Engineer: The target is GTP cyclohydrolase 1 from Pseudomonas: MQNDKERSHAKARQGVIDILEYLGEDTNRQGLHETPERFLKSMVAQTVGYSQDPYRVLEKFFEEVAGYKNLIMLQNIHFESMCEHHLAPIVGNATVGYIPNGRVVGLSKLARVVDIFAKRLQIQERLTSEIGLALDEVLRPKGVGVIIRAKHNCLCTRGAYKPNANMTTTYFSGVLDSDAIKRGEFYTAAALPWGNGVHHSQ

The starting nanobody, numbered sequentially, is: EVQLVESGGGLVQAGGSLGLSCSASGLRFRTNTHGWYRQAPGKQREFVARILRDGNTSYADTVKGRFTISRDNAKNTVYLQMNSLKPEDTAVYYCSSKDRYTNPYWGQGTLVTVSS

A model of the two together, with the target as the first chain:
């Protein structure tokens, strides 16, 4: 209902004001006048993935008559997410790949699916598994691989102060889970450098 | 134990309308994504409609404009209103529901037959 949404927004805005006052700030000063509304808009923008359907994105696949049968991989997919524990940034890269079984999706769709799941409150482990499970369900491939490497702002700037630490999480299914040689090929492909210093052999 | 029970299937003439319901239990209905799929004889199960936790919807191109998915969080029920039915809509219709980690749960299905 439109009125319920307006009431919910007003309560959320007052909550931000209450937090600022709890911190000892004067919420009437000119620098903070628009801050509650700006904060809410930012939070909504960073969580827009809740209103998007990643399964529908993947369901726009092609049926391949001649059938590409080898690993398809998109690496270095930049993402920004928000940790549900502290509402702090998680910033990193995803590598997503699969071995098709008749269904192939455009590479931009893989990147979009990563973005949809990332723009939700997250735990890195769940982000990794949500991407992998979505590919498995819709594309029904022979195997899926997902690798995420990310920095957590709370680890980098708070308490422990570990600015260089990266968290790695993985998801493997099908032949990429059961066959160590195939999984090794996935890791090798994911580690291949691109850009400065890369020769044309790949 | 998770249970999804579809109802409302039956025989209807082409151009007619039919409403399906799916009653859910044993799951976190409010936070799940719910959907309808269908399977005609000799064909693979295909997507029909999906509704997200915030009420946003997605539809297969073949049903867009004719079918409407909705949810009632208070009754733990998902609905599919089917209008302007065609013989090619004949299928067993399955309700689905999923949380953020797992493959979907499925109902047993309800048969919809559209006669010409």
């Amino acid at each position: 209902m439109q009125n319920d949404k307006e009431r919910s927004h007003a309560k959320a805005r007052q909550g931000v004001i209450d937090i600022l006052e709890y911190l000892g700030e004067d919420t009437n000063r000119q620098g903070l006048h628009e801050t509650p509304e700006r904060f809410l808009k930012s939070m909504v923008a960073q969580t827009v993935g809740y209103s998007q359907d990643p399964y529908r994105v993947l369901e726009k696949f092609f049926e391949e008559v001649a059938g590409y049968k080898n690993l398809i991989m998109l690496q270095n997919i930049h993402f920004e997410s928000m940790c549900e524990h502290h509402l702090a940034p998680i910033v990193g890269n995803a590598t997503v790949g699969y071995i098709p079984n008749g269904r192939v999706v455009g590479l931009s769709k893989l990147a979009r699916v990563v973005d949809i799941f990332a723009k939700r409150l997250q735990i890195q482990e769940r982000l990794t598994s949500e991407i992998g499970l979505a590919l498995d369900e819709v594309l029904r491939p022979k195997g899926v691989g997902v690798i995420i490497r990310a920095k957590h702002n709370c680890l980098c700037t708070r308490g422990a102060y570990k600015p260089n630490a990266n968290m790695t999480t993985t998801y493997f299914s099908g032949v990429l889970d059961s066959d160590a040689i195939k999984r090794g090929e996935f890791y090798t492909a994911a580690a291949l450098p691109w850009g400065n210093g890369v020769h044309h052999s790949q | 134990e998770v249970q999804l029970v579809e109802s409302g299937g039956g025989l209807v003439q082409a151009g007619g309308s039919l409403g399906l319901s799916c009653s859910a239990s044993g799951l976190r209905f409010r936070t799940n994504t719910h959907g309808w799929y269908r399977q005609a004889p000799g064909k693979q199960r295909e997507f029909v409609a999906r509704i997200l936790r915030d009420g946003n919807t997605s539809y297969a191109d073949t049903v867009k404009g004719r079918f409407t998915i909705s949810r009632d969080n208070a009754k733990n029920t998902v609905y599919l209103q089917m209008n302007s039915l065609k013989p090619e809509d004949t299928a067993v219709y399955y309700c689905s529901s999923k949380d953020r980690y797992t493959n979907p749960y499925w109902g047993q299905g309800t048969l919809v037959t559209v006669s010409s």

Analyst: All structures and binding effects here are computed, and would need experiments to confirm them.

Engineer: What does S58Y, in the binder's CDR2, do?

Analyst: The variant is predicted to bind worse. S58 hydrogen bonds to the target's D53 and rests against its R56. With tyrosine there, the model cannot place the binder reliably, so there are no new contacts to explain the result. We keep the starting design as the baseline.

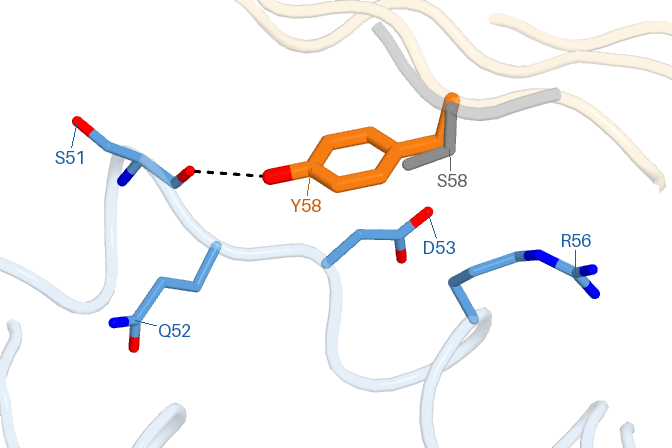
S58Y near the target's S51, Q52, D53 and R56, with the old side chain gray, the new one orange and target residues blue. In every panel, a dashed line is a polar contact in that particular model; the text goes by what most predictions agree on, which may be fewer bonds.

Engineer: How about K98R in CDR3?

Analyst: That change is expected to enhance affinity. Lysine lies against the target's Y55 and hydrogen bonds to it. Arginine does the same and adds a salt bridge to the target's E137. Its longer reach and broad guanidinium group probably let it serve both partners at once. K98R joins the baseline.

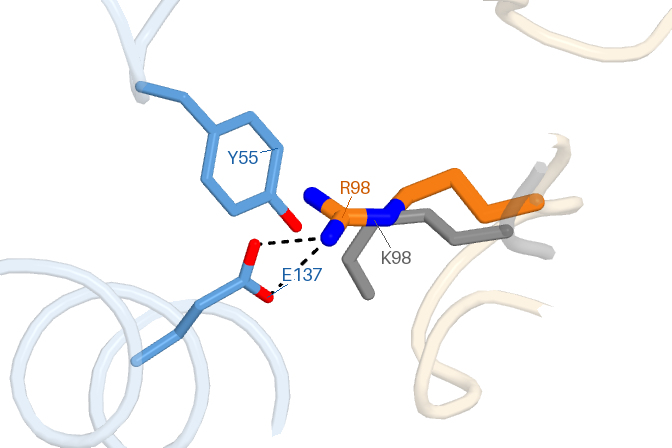
K98R with the target's Y55 and E137.

Engineer: And D54N, in CDR2?

Analyst: By the model, it is less likely to bind. The aspartate hydrogen bonds to the target's S51 and sits snugly against it, while the neutral asparagine keeps only the hydrogen bond. Elsewhere, the binder's P104 meets the target's E137, and its R100 approaches the target's R120, a like charge. The looser fit or that repulsion may contribute, though neither is a clear cause. D54 stays.

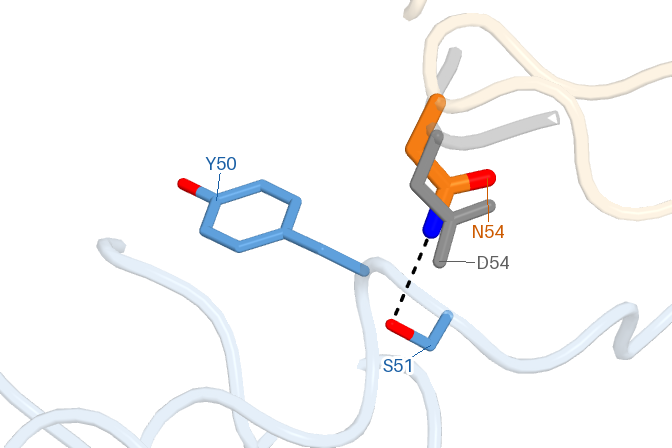
D54N beside the target's Y50 and S51.

Engineer: What happens with R53M and Y59K together, both in CDR2?

Analyst: Predicted binding is about the same. The binder's R53 only grazes the target's Y50, and methionine settles against that ring. Meanwhile, the backbone hydrogen bond from the binder's Y59 to the target's R56 fades to a marginal contact with lysine. The R100 and P104 shifts appear again. A gain may offset a loss, but the pair doesn't separate them, and neither change is kept.

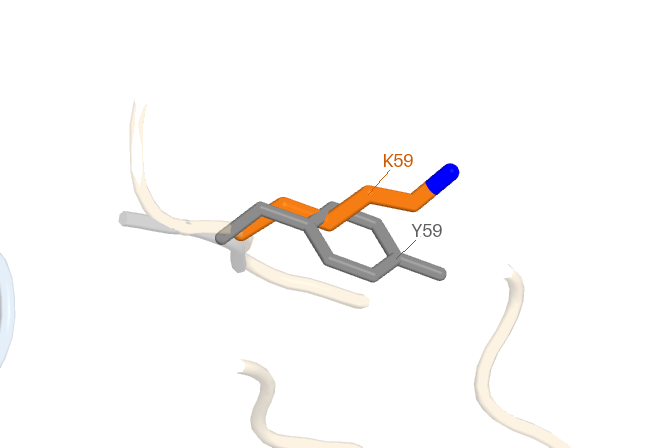
Y59K, with no target residue close enough to be drawn.

Engineer: What about an aromatic residue at the binder's position 54, D54Y?

Analyst: It is expected to reduce affinity. The ring lies against the target's Y50, but gives up the aspartate's hydrogen bond and close fit with the target's S51. The binder's N56 also loses its hydrogen bond to the S51 backbone and merely touches that residue. The aromatic contact apparently doesn't repay the disturbance to these polar ones, so the baseline stands.

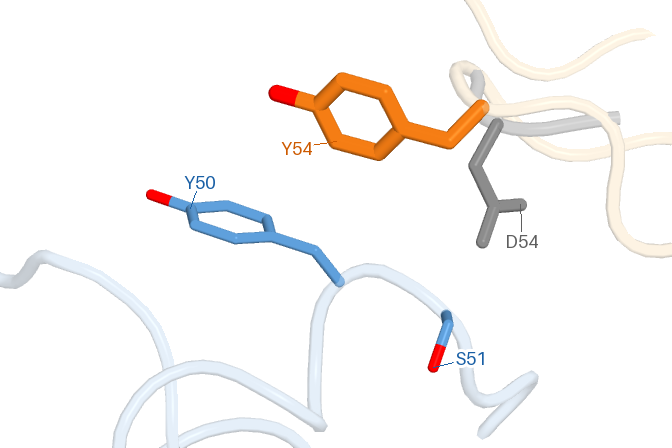
D54Y with the target's Y50 and S51.

Engineer: Take L52D in CDR2 along with R98L in CDR3.

Analyst: That variant is far less likely to bind, by the model. In the baseline, L52 covers the target's S51, Q52 and D53, and R98 holds its Y55 and E137. No dependable arrangement emerges for the variant. Aspartate would bring negative charge near the target's D53, and leucine can form neither a hydrogen bond nor a salt bridge with its side chain. Either could be responsible, and both are dropped.

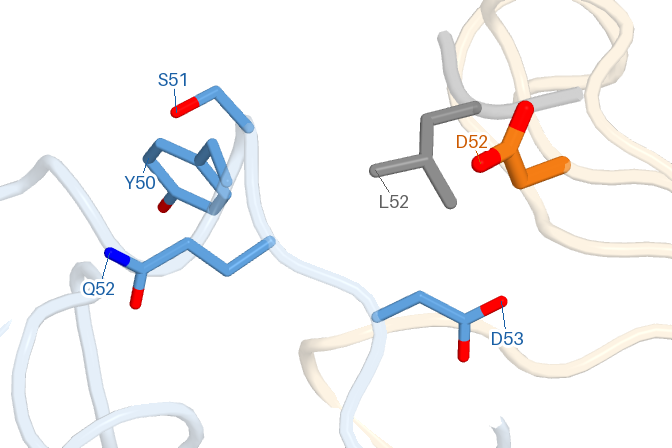
L52D near the target's Y50, S51, Q52 and D53.

Engineer: How does S58Y fare when paired with T102S in CDR3?

Analyst: The pair is predicted to bind better. T102 has no consistent contact with the target, whereas serine nestles against the target's E130 and hydrogen bonds to it. Losing the methyl group may let the hydroxyl approach the carboxylate. Y58 lies against the target's D53 and R56, without serine's hydrogen bond. The binder's Y59 loses its backbone bond to R56, and its R100 no longer leans on the target's R126.

Since S58Y alone was unfavorable on the starting design, T102S is the likelier contributor, but it isn't tested by itself. Both changes enter the baseline.

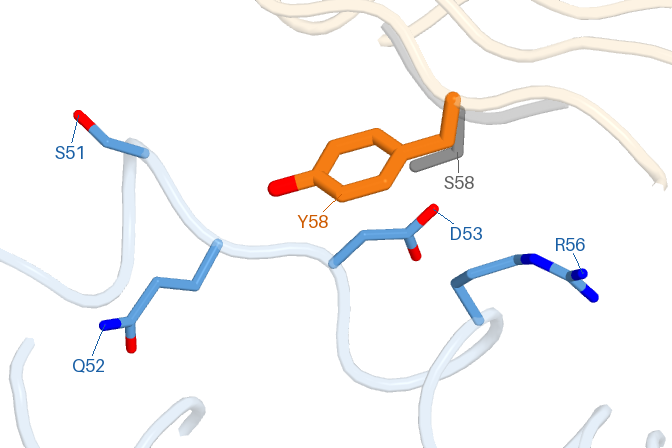
S58Y among the target's S51, Q52, D53 and R56.

Engineer: What does D54N do on this baseline?

Analyst: Here it leaves predicted affinity essentially unchanged. Asparagine keeps both the hydrogen bond and the close fit with the target's S51, where earlier it kept only the bond. That suggests the negative charge is dispensable, and that the effect depends on the surrounding design. With nothing gained, D54 remains.

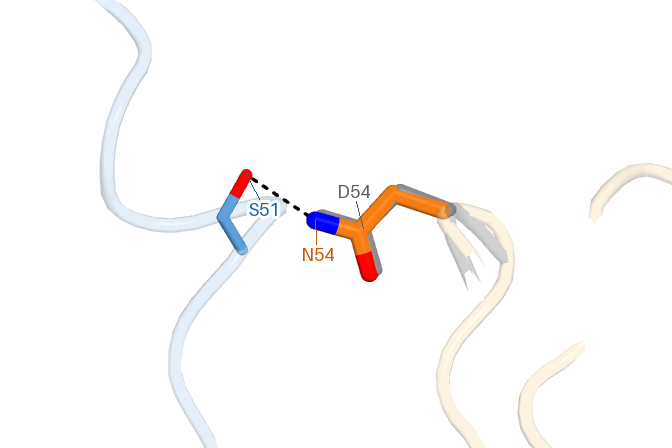
D54N next to the target's S51.

Engineer: And N56D, nearby in CDR2?

Analyst: The model makes that variant less likely to bind. The binder's N56 hydrogen bonds to the backbone of the target's S51, but aspartate hardly reaches that residue, and the binder's D54 loosens against it too. Aspartate lacks the amide's hydrogen bond donor and adds negative charge near both the binder's D54 and the target's D53, which may be unwelcome. We keep N56.

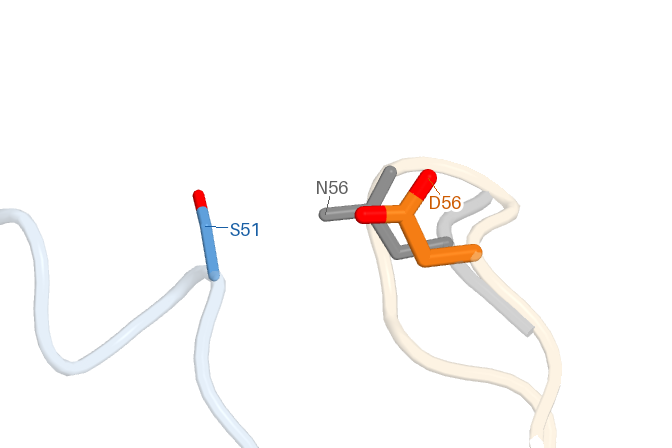
N56D beside the target's S51.

Engineer: What about R98H in CDR3?

Analyst: Affinity is expected to drop. Histidine touches the target's Y55 and E137 and hydrogen bonds to E137, but arginine's salt bridge and its hydrogen bond to Y55 are gone. Histidine is shorter and mostly neutral, so it probably suits this acidic partner less well. The binder's R50 gains contact with Y55, while its R45 nears the target's like-charged R140. R98 stays.

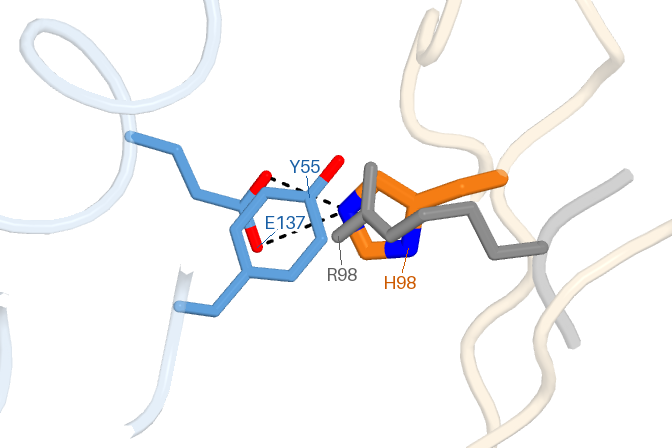
R98H with the target's Y55 and E137.

Engineer: Suppose the binder's position 58 is trimmed, with Y58A.

Analyst: It is about as likely to bind as the baseline, by the model. Alanine loses the ring's contact with the target's D53 but still touches its R56, and the binder's Y59 regains its backbone hydrogen bond to R56. The ring therefore seems to offer little net benefit. The baseline keeps Y58.

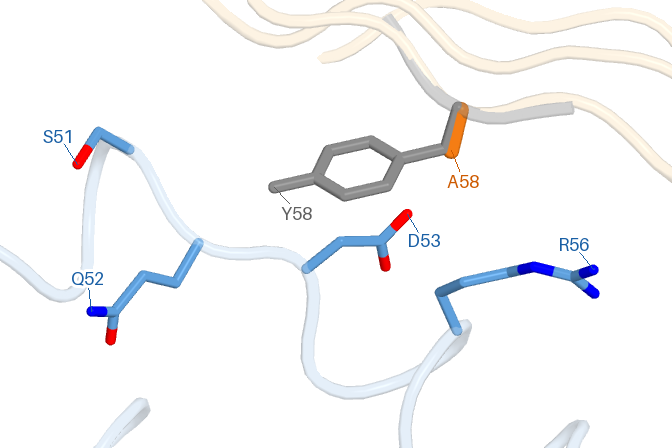
Y58A near the target's S51, Q52, D53 and R56.

Engineer: How do R50K in CDR2 and Y101M in CDR3 do together?

Analyst: They are predicted to bind much worse. The binder's R50 forms salt bridges with the target's D53 and E59, and Y101 rests against the target's R126. The variant's placement is too uncertain to read contacts from. Lysine keeps the charge but may not span both carboxylates, and methionine offers no flat ring for an arginine to lie on. The blame can't be divided, and neither is carried forward.

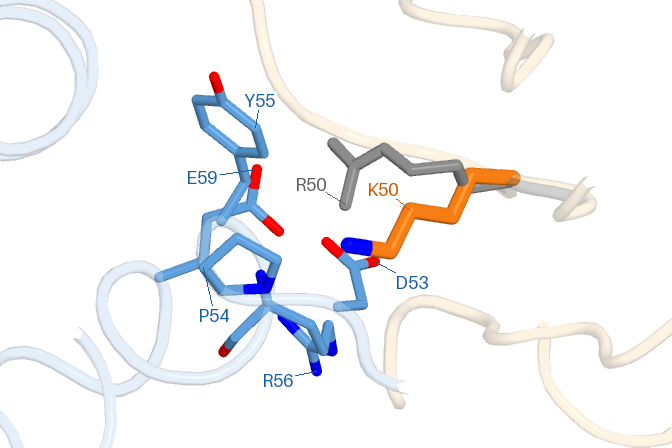
R50K, laid onto the earlier design's pose, with the target's D53, P54, Y55, R56 and E59.

Engineer: And R53D in CDR2 with Y101P in CDR3?

Analyst: A large loss of affinity is expected. The binder's R53 only brushes the target's Y50, while Y101 supplies the contact with the target's R126. Again the model finds no trustworthy position for the binder. Proline removes the ring and could distort the loop. Both pairs that replace Y101 do badly, which hints that it matters, but the charge reversal at 53 could also contribute. The baseline is unchanged.

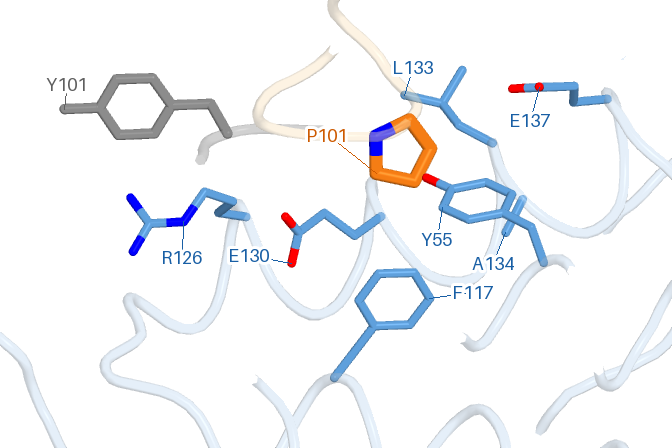
Y101P, laid onto the earlier design's pose, with the target's Y55, F117, R126, E130, L133, A134 and E137.

Engineer: What does Y58N do in CDR2?

Analyst: By the model, it is more likely to bind. Tyrosine simply lies against the target's D53 and R56. Asparagine keeps the R56 contact and hydrogen bonds to D53, as the original serine did. The binder's Y59 recovers its backbone bond to R56, and its framework Q44 meets the target's R140. A compact hydrogen bond donor seems to suit this spot.

The binder's D54 and N56 lose their hydrogen bonds to the target's S51, so those bonds appear not to be essential. Y58N goes into the baseline.

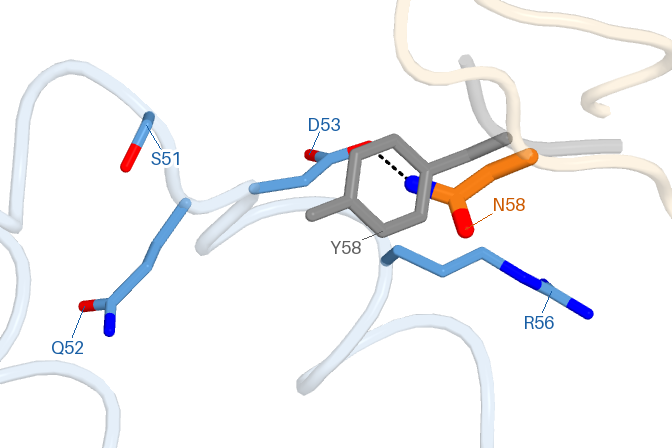
Y58N with the target's S51, Q52, D53 and R56.

Engineer: And its CDR2 neighbor, Y59F?

Analyst: The prediction shows no real difference in binding. Both residues hydrogen bond to the target's R56 through their backbone, so the tyrosine hydroxyl appears unnecessary for that contact. Y59 stays.

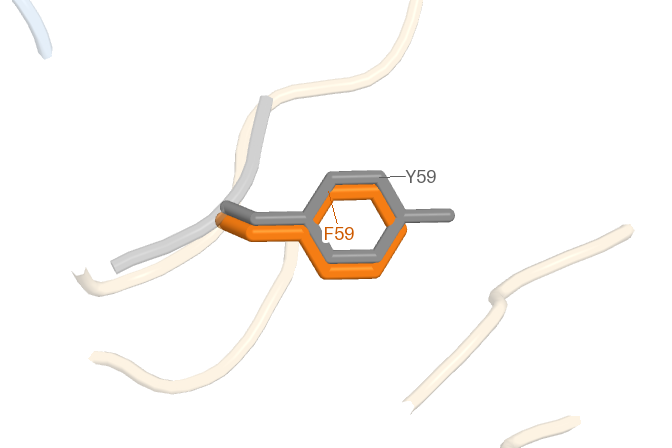
Y59F, with no target residue near enough to be shown.

Engineer: Which design comes out best overall?

Analyst: The one carrying S58N, K98R and T102S. It is predicted to bind far better than the start, with a confidently modelled interface: EVQLVESGGGLVQAGGSLGLSCSASGLRFRTNTHGWYRQAPGKQREFVARILRDGNTNYADTVKGRFTISRDNAKNTVYLQMNSLKPEDTAVYYCSSRDRYSNPYWGQGTLVTVSS

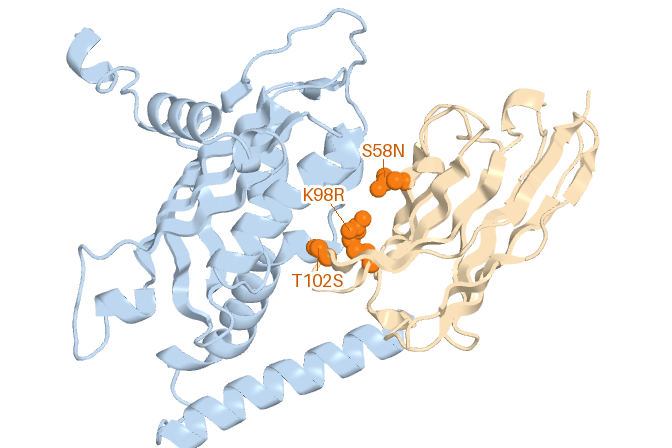
The whole final complex, with the target pale blue, the binder pale orange and side chains that differ from the start as orange spheres.

Engineer: So what does this target want from a binder?

Analyst: The predictions favor arginines facing its acidic residues: the binder's R98 against the target's E137 and Y55, and the binder's R50 between the target's D53 and E59. They also favor compact hydrogen bond donors, with N58 facing the target's D53 and, less certainly, S102 facing its E130.

Around those, the binder's L52 covers the target's Q52 and D53, and Y101 lies against the target's R126. The support for R50, L52 and Y101 comes only from their contacts and from paired changes. The binder's Y59 backbone holds the target's R56. In the framework, F47 meets the target's R56 and E59, D61 pairs with that R56, Q44 bonds to the target's R103 and R140, and the R45 backbone also bonds to R140.

On the binder, the predictions argue against lysine or histidine at 98, tyrosine at 54 and aspartate at 56, and they give no reason to prefer a bulky ring at 58. They also suggest caution about replacing R50, L52 or Y101.